Side-chain substitutions in a nanobody against a bacterial DUF2958 domain-containing protein

Target sequence: MSMRTTDPAFDLMPREIREAIPALYAQDGKGDEATVYVKFFLPATSWTWYATEFDPEDGIFFGLVVGHETELGNFALAELQQVSRYSGAILVERDLYFTPKTLAEVRRELAGQR

Starting nanobody (VHH): QVQLQESGGGLVQAGGSLRLSCAASGSIISKYDVGWYRQAPGKQRELVAHSLTRGFIYYADSVKGRFTISRDNAKNTVYLQMNSLKPEDTAVYYCNAYGYGSGFLRERYWGQGTQVTVSS

Predicted starting complex, target first:
């Protein structure tokens, strides 16, 4: 059951994204030309997750994690579902305005925000 | 680059406990995400527990509250403490480390596995 049944931002992995995002390791070797399919963020913070790959059996993403530092790495769907602020009042959301783009494009956008 | 060796498996009665060890050599295990997987005869390998370098720990529903993953960086070792064991926990247990290698290639390393057999 989603955290909020009427707000699609809390459905972190809707069917269309699950069907589009490739399996873990499928974009290996592409470097920054790998496509990012979905963006998650924790409101009122700088924490942002950009996923290039997903393993539905293990619930593991690969992508770019933006927090204290900006690094490529694995992160879990269960991890995102547990992240909160203010005793659960603020939860991780899917950015509903995000459209697929390369890691290179994401990095340029992050650099422009400085 | 990293080599992994599991140990600590064996035969145990239901309700008993075992601690599995995954000793790493050739590199620092704290740089890697580490998972424990198991494979029973005739079944697909499944994730049991995951310890991500950012501190997130995941457990499969079938083992929550009974199994605990932990790290001892001084010994370059990751553990799986298995309590309240059930016959359905019988499997070969593998540790797996995910590394990010030079040249934008990801590296994944598996141990050889250790047998856990839980008798009723």
């Amino acid at each position: 059951m989603s955290m909020r049944t009427t707000d699609p931002a809390f459905d972190l992995m809707p069917r269309e994204i699950r069907e589009a995002i490739p399996a873990l390791y499928a974009q290996d070797g592409k470097g920054d030309e790998a496509t990012v399919y979905v963006k998650f963020f924790l409101p009122a913070t700088s924490w942002t997750w950009y996923a290039t790959e997903f393993d539905p059996e293990d619930g593991i993403f690969f992508g770019l994690v933006v927090g204290h530092e900006t690094e490529l790495g694995n992160f879990a769907l269960a991890e995102l579902q547990q992240v909160s602020r203010y005793s659960g009042a603020i939860l991780v959301e899917r950015d509903l305005y995000f459209t697929p783009k390369t890691l290179a494009e994401v990095r340029r956008e992050l650099a422009g925000q400085r | 680059q990293v080599q992994l060796q599991e140990s600590g498996g064996g035969l145990v009665q239901a309700g008993g406990s075992l601690r599995l060890s995954c000793a790493a050599s050739g590199s620092i295990i704290s740089k890697y995400d580490v998972g424990w997987y198991r494979q029973a005869p005739g079944k697909q390998r499944e994730l049991v527990a995951h310890s991500l370098t950012r501190g997130f720990i995941y457990y499969a529903d079938s083992v929550k509250g009974r199994f605990t993953i932990s790290r001892d960086n001084a010994k370059n070792t990751v553990y799986l403490q298995m309590n309240s064991l059930k016959p359905e926990d019988t499997a070969v247990y593998y540790c797996n480390a995910y590394g990010y290698g030079s040249g934008f290639l990801r590296e994944r390393y598996w141990g050889q596995g250790t047998q856990v057999t839980v008798s009723s």

The site on the target, a bacterial DUF2958 domain-containing protein, centered on strands bearing I60, F62, L72, N74, F75 and A76. Around this largely nonpolar patch lay acidic E53, loops carrying Y25, D28 and D58, and the helical residues A78, E79 and Q82. The nanobody's CDR2 faced target F75 and the helix, CDR1 reached target N74, and CDR3 covered target Y25, D28 and F62. Residues are numbered sequentially along each chain, not by an antibody scheme. However plausible, all the structures and binding effects described here were computed rather than measured.

1. The starting nanobody served as the first working design, the one against which a mutant was judged. Its CDR2 residue L52, which rested on target F75, received the substitution L52→Y. The result was a predicted loss, and leucine stayed. The mutant could not be placed reliably on the target, perhaps because tyrosine was too bulky for the space.

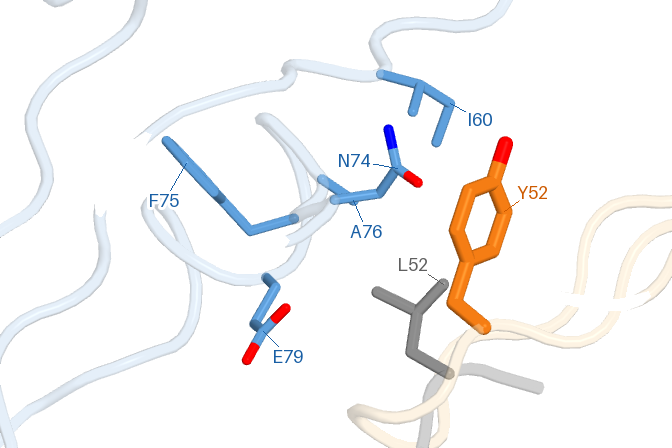
L52→Y near target N74, F75 and A76, with the old side chain in gray, the new one in orange and target residues in blue. Each close-up shows one of several predicted models, with close polar atoms joined by dashes; the text counts only contacts that most of the models share.

2. F56→L replaced a CDR2 ring that lay across target A76, A78, E79 and Q82. The modelled interaction got weaker, so F56 was kept. No dependable structure emerged, but leucine may have covered less of this surface than the broad, flat ring did.

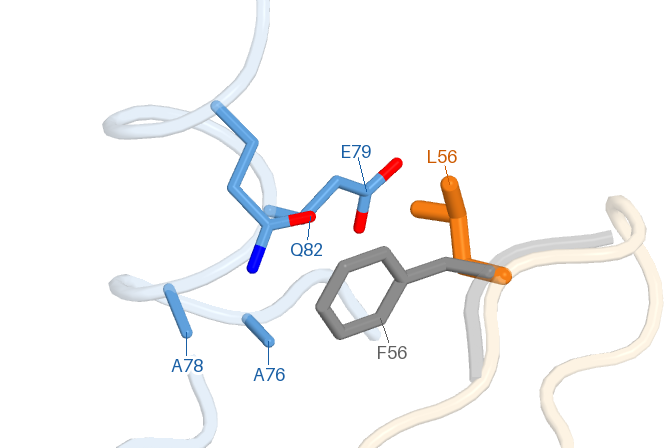
F56→L, overlaid on the working design's pose, with target A76, A78, E79 and Q82.

3. The next mutant combined I28→D/Y58→L/L105→D. Binder I28 in CDR1 had no persistent target contact, Y58 in CDR2 leaned on target A78, and L105 in CDR3 grazed target D28 and G29. The combination was computed to be favorable and became the working design. L58 lightly brushed target D58, I60 and A78, neither new aspartate held a steady contact, and binder R106 lost its backbone hydrogen bond to target D28. These contacts did not explain the gain, and this mutant alone could not assign it to one substitution.

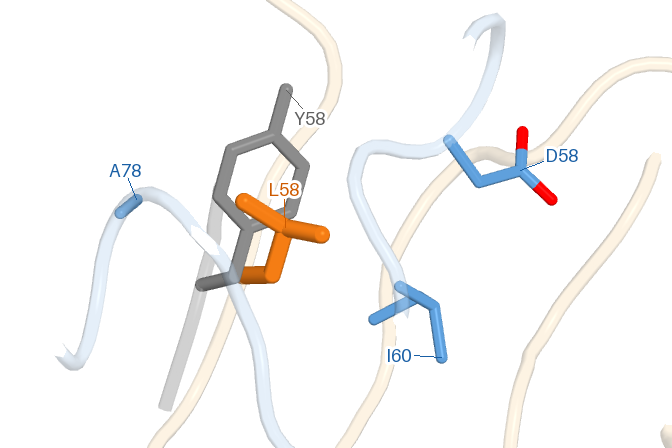
Binder Y58→L beside target D58, I60 and A78.

4. R106→K altered a CDR3 arginine that lay against target Y25 and F62 and formed salt bridges with target D28 and E53. It was computed to be unfavorable and was dropped. The mutant's binding geometry was uncertain. Since lysine preserved the charge, arginine's reach and flat guanidinium group probably mattered as well.

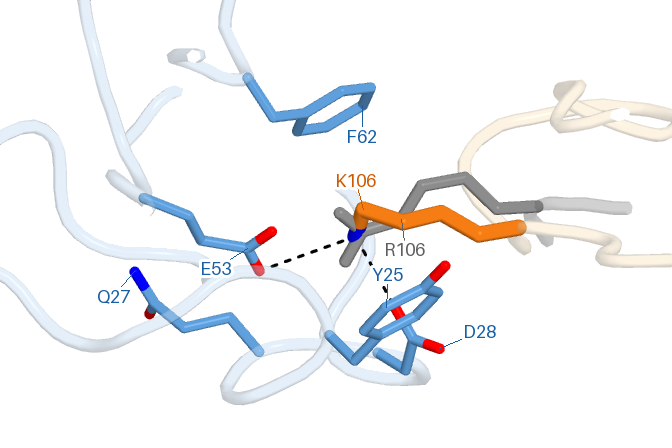
R106→K among target Y25, D28, E53 and F62.

5. L58→Y restored the original tyrosine where leucine skimmed target D58, I60 and A78. A predicted loss followed, and L58 remained. Although it gave no trustworthy pose, this reversal isolated the position and suggested that leucine had contributed to the gain in mutant 3, possibly by fitting more easily at the edge of the site.

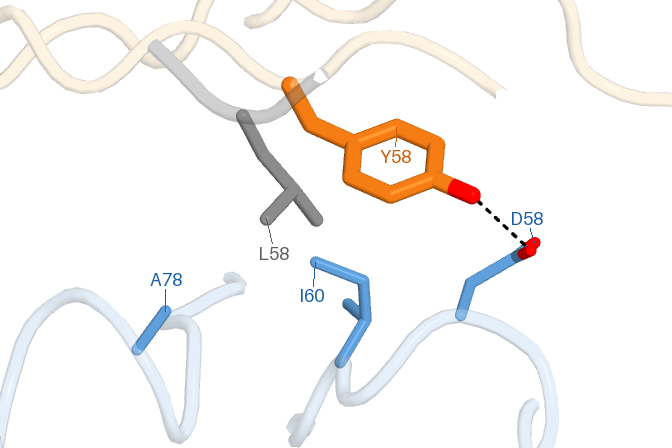
Binder L58→Y beside target D58, I60 and A78.

6. L52→S put a small polar residue in place of the leucine against target F75. The modelled interaction became much weaker, and the substitution was discarded. New contacts could not be assigned, but serine presumably lacked the nonpolar bulk needed to cover the target's ring.

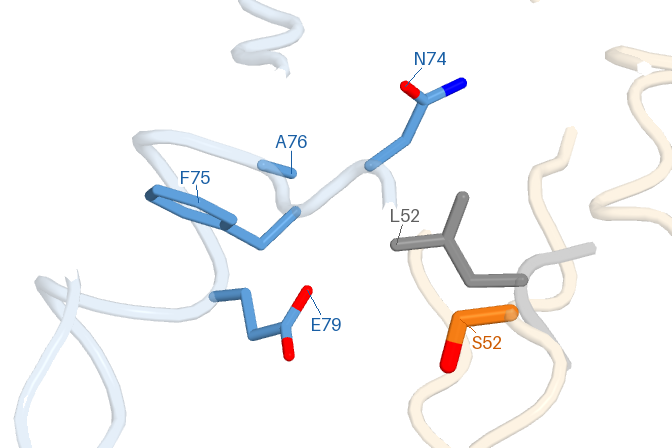
L52→S with target N74, F75, A76 and E79.

7. F56→M exchanged the ring on target A76, A78, E79 and Q82 for a flexible, sulfur-containing chain. The predicted loss was large, and phenylalanine stayed. The mutant found no well-defined position. As with leucine at this site, hydrophobic character alone appeared insufficient.

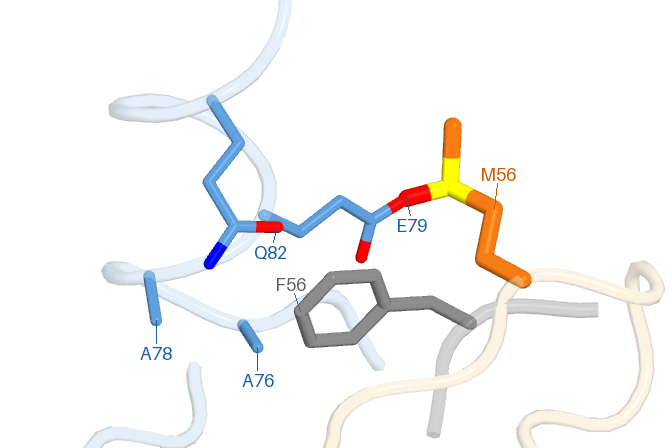
F56→M facing target A76, A78, E79 and Q82.

8. F56→I replaced the same ring, on target A76 and the adjoining helix, with a β-branched side chain. This was computed to be strongly unfavorable and was not retained. The pose was unresolved, but isoleucine holds its bulk near the backbone and probably could not span the surface that phenylalanine covered.

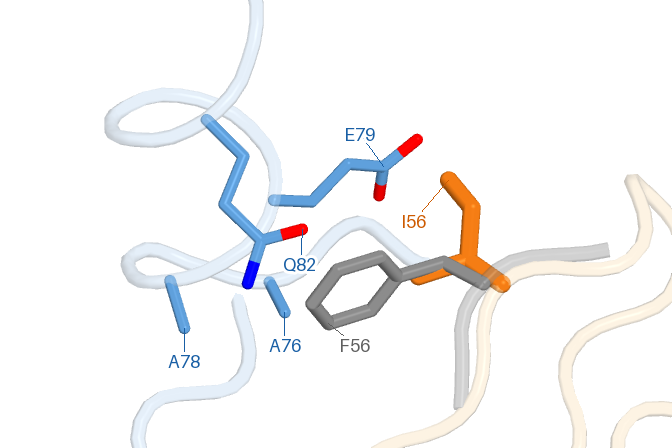
F56→I, superimposed on the working design's pose, with target A76, A78, E79 and Q82.

9. L52→Y was tried again, now alongside the substitutions of mutant 3, where leucine still contacted target F75. It brought a large predicted loss, leaving the working design unchanged. Again there was no reliable placement. The results for tyrosine and serine together suggested a need for a nonpolar side chain of about leucine's size.

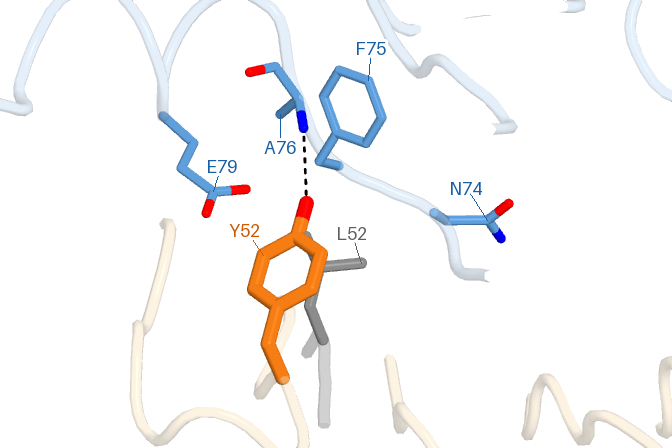
L52→Y with target N74, F75, A76 and E79.

10. Y98→K changed a CDR3 tyrosine that sat against target Y25 and N74. The modelled interaction got stronger, and K98 entered the working design. Lysine made only glancing contact with the same residues, so closer packing did not account for the gain. A positive charge may have suited this acidic site, although no salt bridge from K98 appeared.

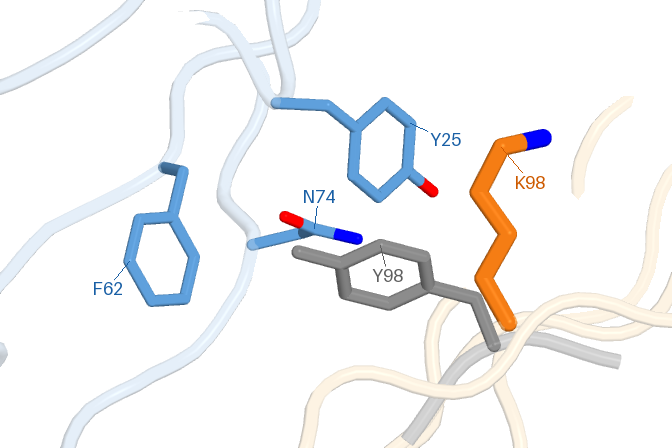
Y98→K near target Y25, F62 and N74.

11. R108→V shortened a CDR3 side chain that rested on target Y25 and removed its charge. The mutant was computed to be unfavorable and was set aside. Valine still touched target Y25, and binder F104 gained contacts with target A34, F62 and L103. The contacts therefore did not explain the result, which may have reflected the lost charge.

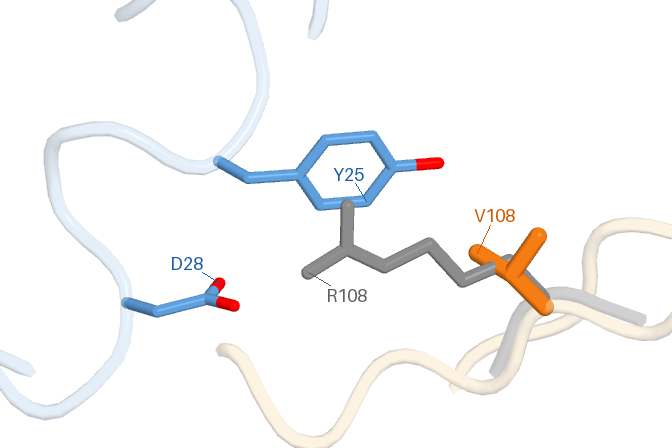
R108→V next to target Y25 and D28.

12. F56→N introduced a small amide in place of the ring covering target A76, A78, E79 and Q82. The modelled interaction weakened sharply, and F56 was retained. No convincing pose was obtained. Like the other replacements here, asparagine lacked a broad aromatic face, the likeliest common cause of the losses.

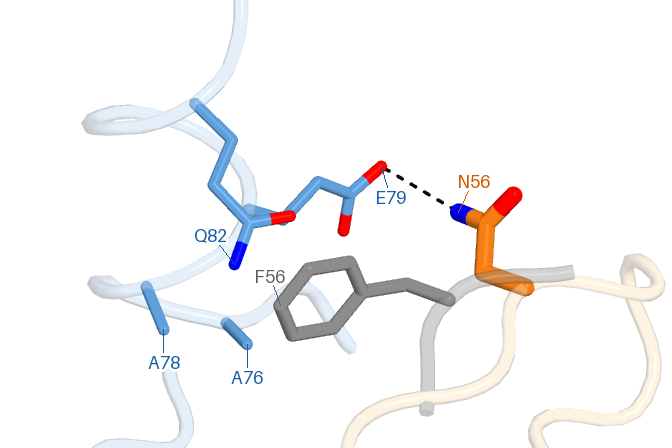
F56→N facing target A76, A78, E79 and Q82.

13. D105→L returned the starting leucine to a CDR3 position where aspartate had no lasting target contact. This gave a predicted gain and was carried forward. L105 settled against target D28, and binder R106 regained both its packing and its backbone hydrogen bond with that residue. Removing a negative charge near a target aspartate probably relieved repulsion. The favorable combination in mutant 3 thus seemed to have concealed an unfavorable member.

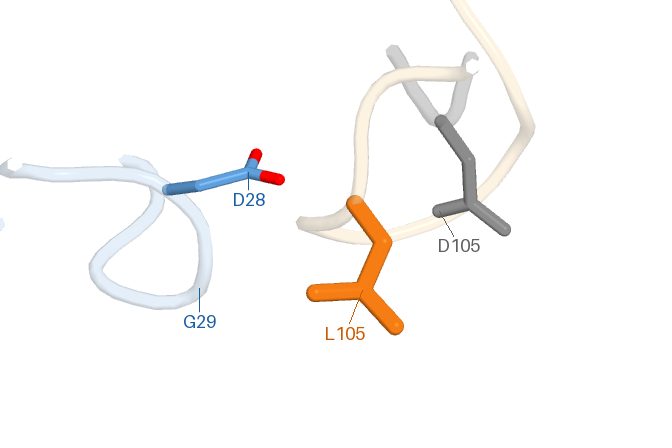
D105→L beside target D28 and G29.

14. R106→I removed the arginine that contacted target Y25 and F62, paired with target D28 and E53, and made the backbone hydrogen bond to that aspartate. A large predicted loss resulted, so arginine was kept. The complex could not be modelled with confidence, but a short, uncharged side chain had no means of preserving the salt bridges.

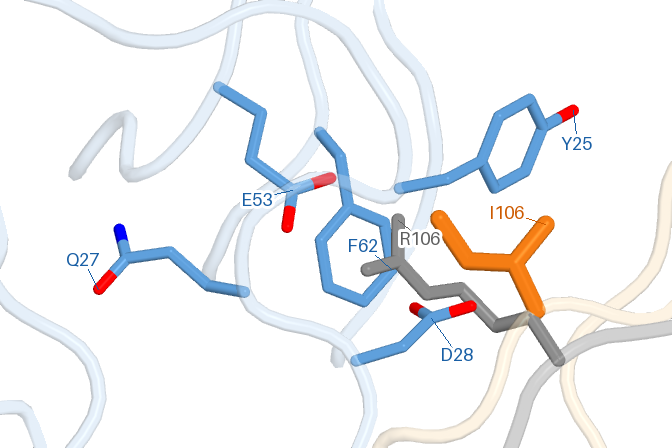
R106→I among target Y25, D28, E53 and F62.

15. L52→S/K98→Y/G101→A altered CDR2 and CDR3 together. L52 lay on target F75, K98 grazed target Y25 and N74, and G101 had no stable target partner. The set was computed to be highly unfavorable, and none of it was adopted. Its pose was uncertain. Mutants 6 and 10 cast suspicion on both serine and tyrosine, while the effect of alanine could not be separated.

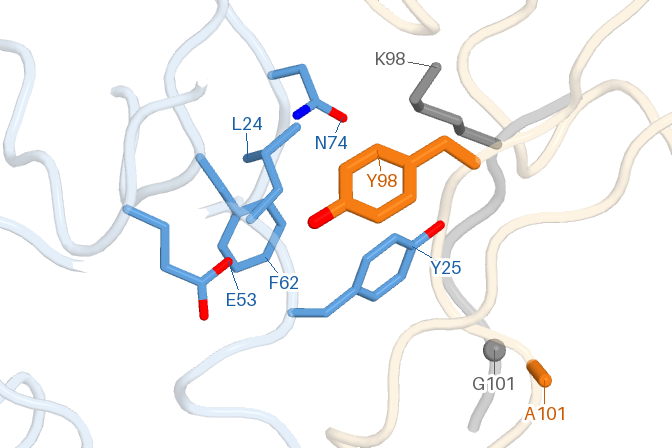
K98→Y/G101→A with target L24, Y25, E53, F62 and N74.

16. R106→F placed an aromatic ring where arginine met target Y25 and F62 and bridged target D28 and E53. The modelled interaction got far weaker, and R106 stayed. No clear binding arrangement emerged. Any packing the ring could offer its aromatic neighbors apparently failed to replace arginine's pairing with the acids.

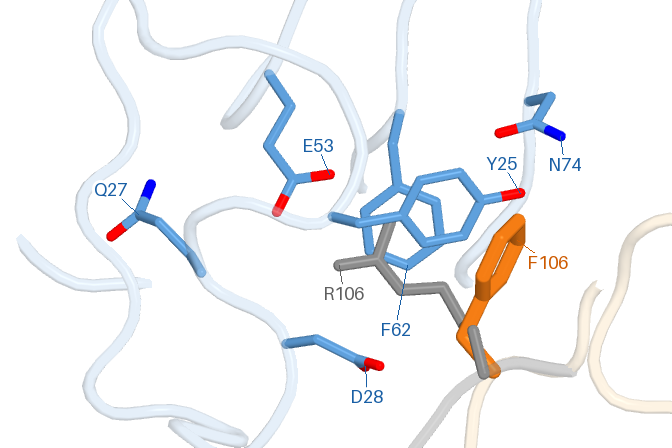
R106→F, overlaid on the working design's pose, with target Y25, D28, E53 and F62.

17. Y100→L replaced a CDR3 tyrosine that, in the working design, touched target F62 and G73 and hydrogen-bonded to the backbone of target N74. The substitution was computed to be favorable and was kept. Leucine nestled against target F62 and L72, while binder K98 now pressed on target Y25. A better nonpolar fit probably outweighed the lost hydrogen bond.

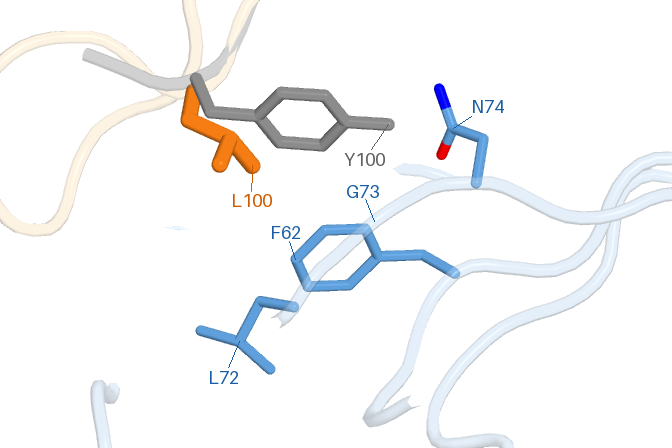
Y100→L near target F62, L72, G73 and N74.

18. R108→I substituted a branched hydrocarbon for the arginine lying on target Y25. The outcome was a predicted loss, and R108 remained. Isoleucine preserved that contact, but the binder's framework residue Y37 lost its packing against target D58. Since valine had also fared worse while touching target Y25, arginine's charge or length probably contributed something beyond that contact.

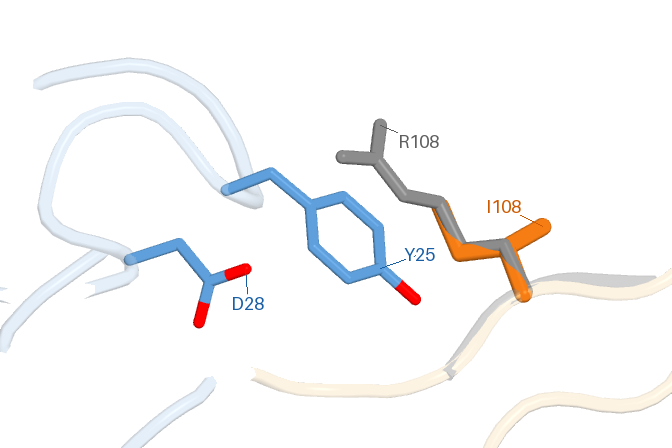
R108→I next to target Y25 and D28.

The best design was mutant 17, which carried I28→D/Y58→L/Y98→K/Y100→L relative to the start. It showed a large predicted gain over the starting nanobody, and its interface was modelled with confidence.

Final sequence: QVQLQESGGGLVQAGGSLRLSCAASGSDISKYDVGWYRQAPGKQRELVAHSLTRGFILYADSVKGRFTISRDNAKNTVYLQMNSLKPEDTAVYYCNAKGLGSGFLRERYWGQGTQVTVSS

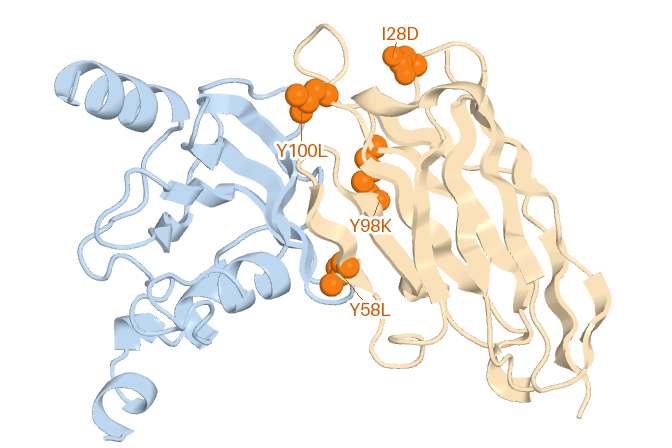
The final complex, with the target in pale blue, the binder in pale orange and side chains that differ from the start as orange spheres.

Against this target, the predictions favored an interface anchored by binder L52, F56 and R106. These supplied a medium-sized nonpolar side chain on target N74 and F75, an aromatic face across target A76 and the helix, and an arginine that joined target D28 and E53 while lying against target Y25 and F62. Every replacement tried at these positions, even a conservative one, was computed to be unfavorable. Binder D33 on target N74, binder Y37 and L47 on target D58, and binder F104 on target G29 and G31 also formed part of the final interface, but were never varied.

Around the anchors, the predictions preferred leucine to tyrosine at binder positions 58 and 100, the latter fitting against target F62 and L72. They also favored the long, basic K98 and R108 beside target Y25, and the uncharged L105 against target D28. The contribution of binder D28 was never isolated. The changes they argued against were enlarging or shrinking L52 to a more polar residue, removing the ring of F56, replacing either R106 or R108, and placing an acid at position 105, next to the target's own aspartate.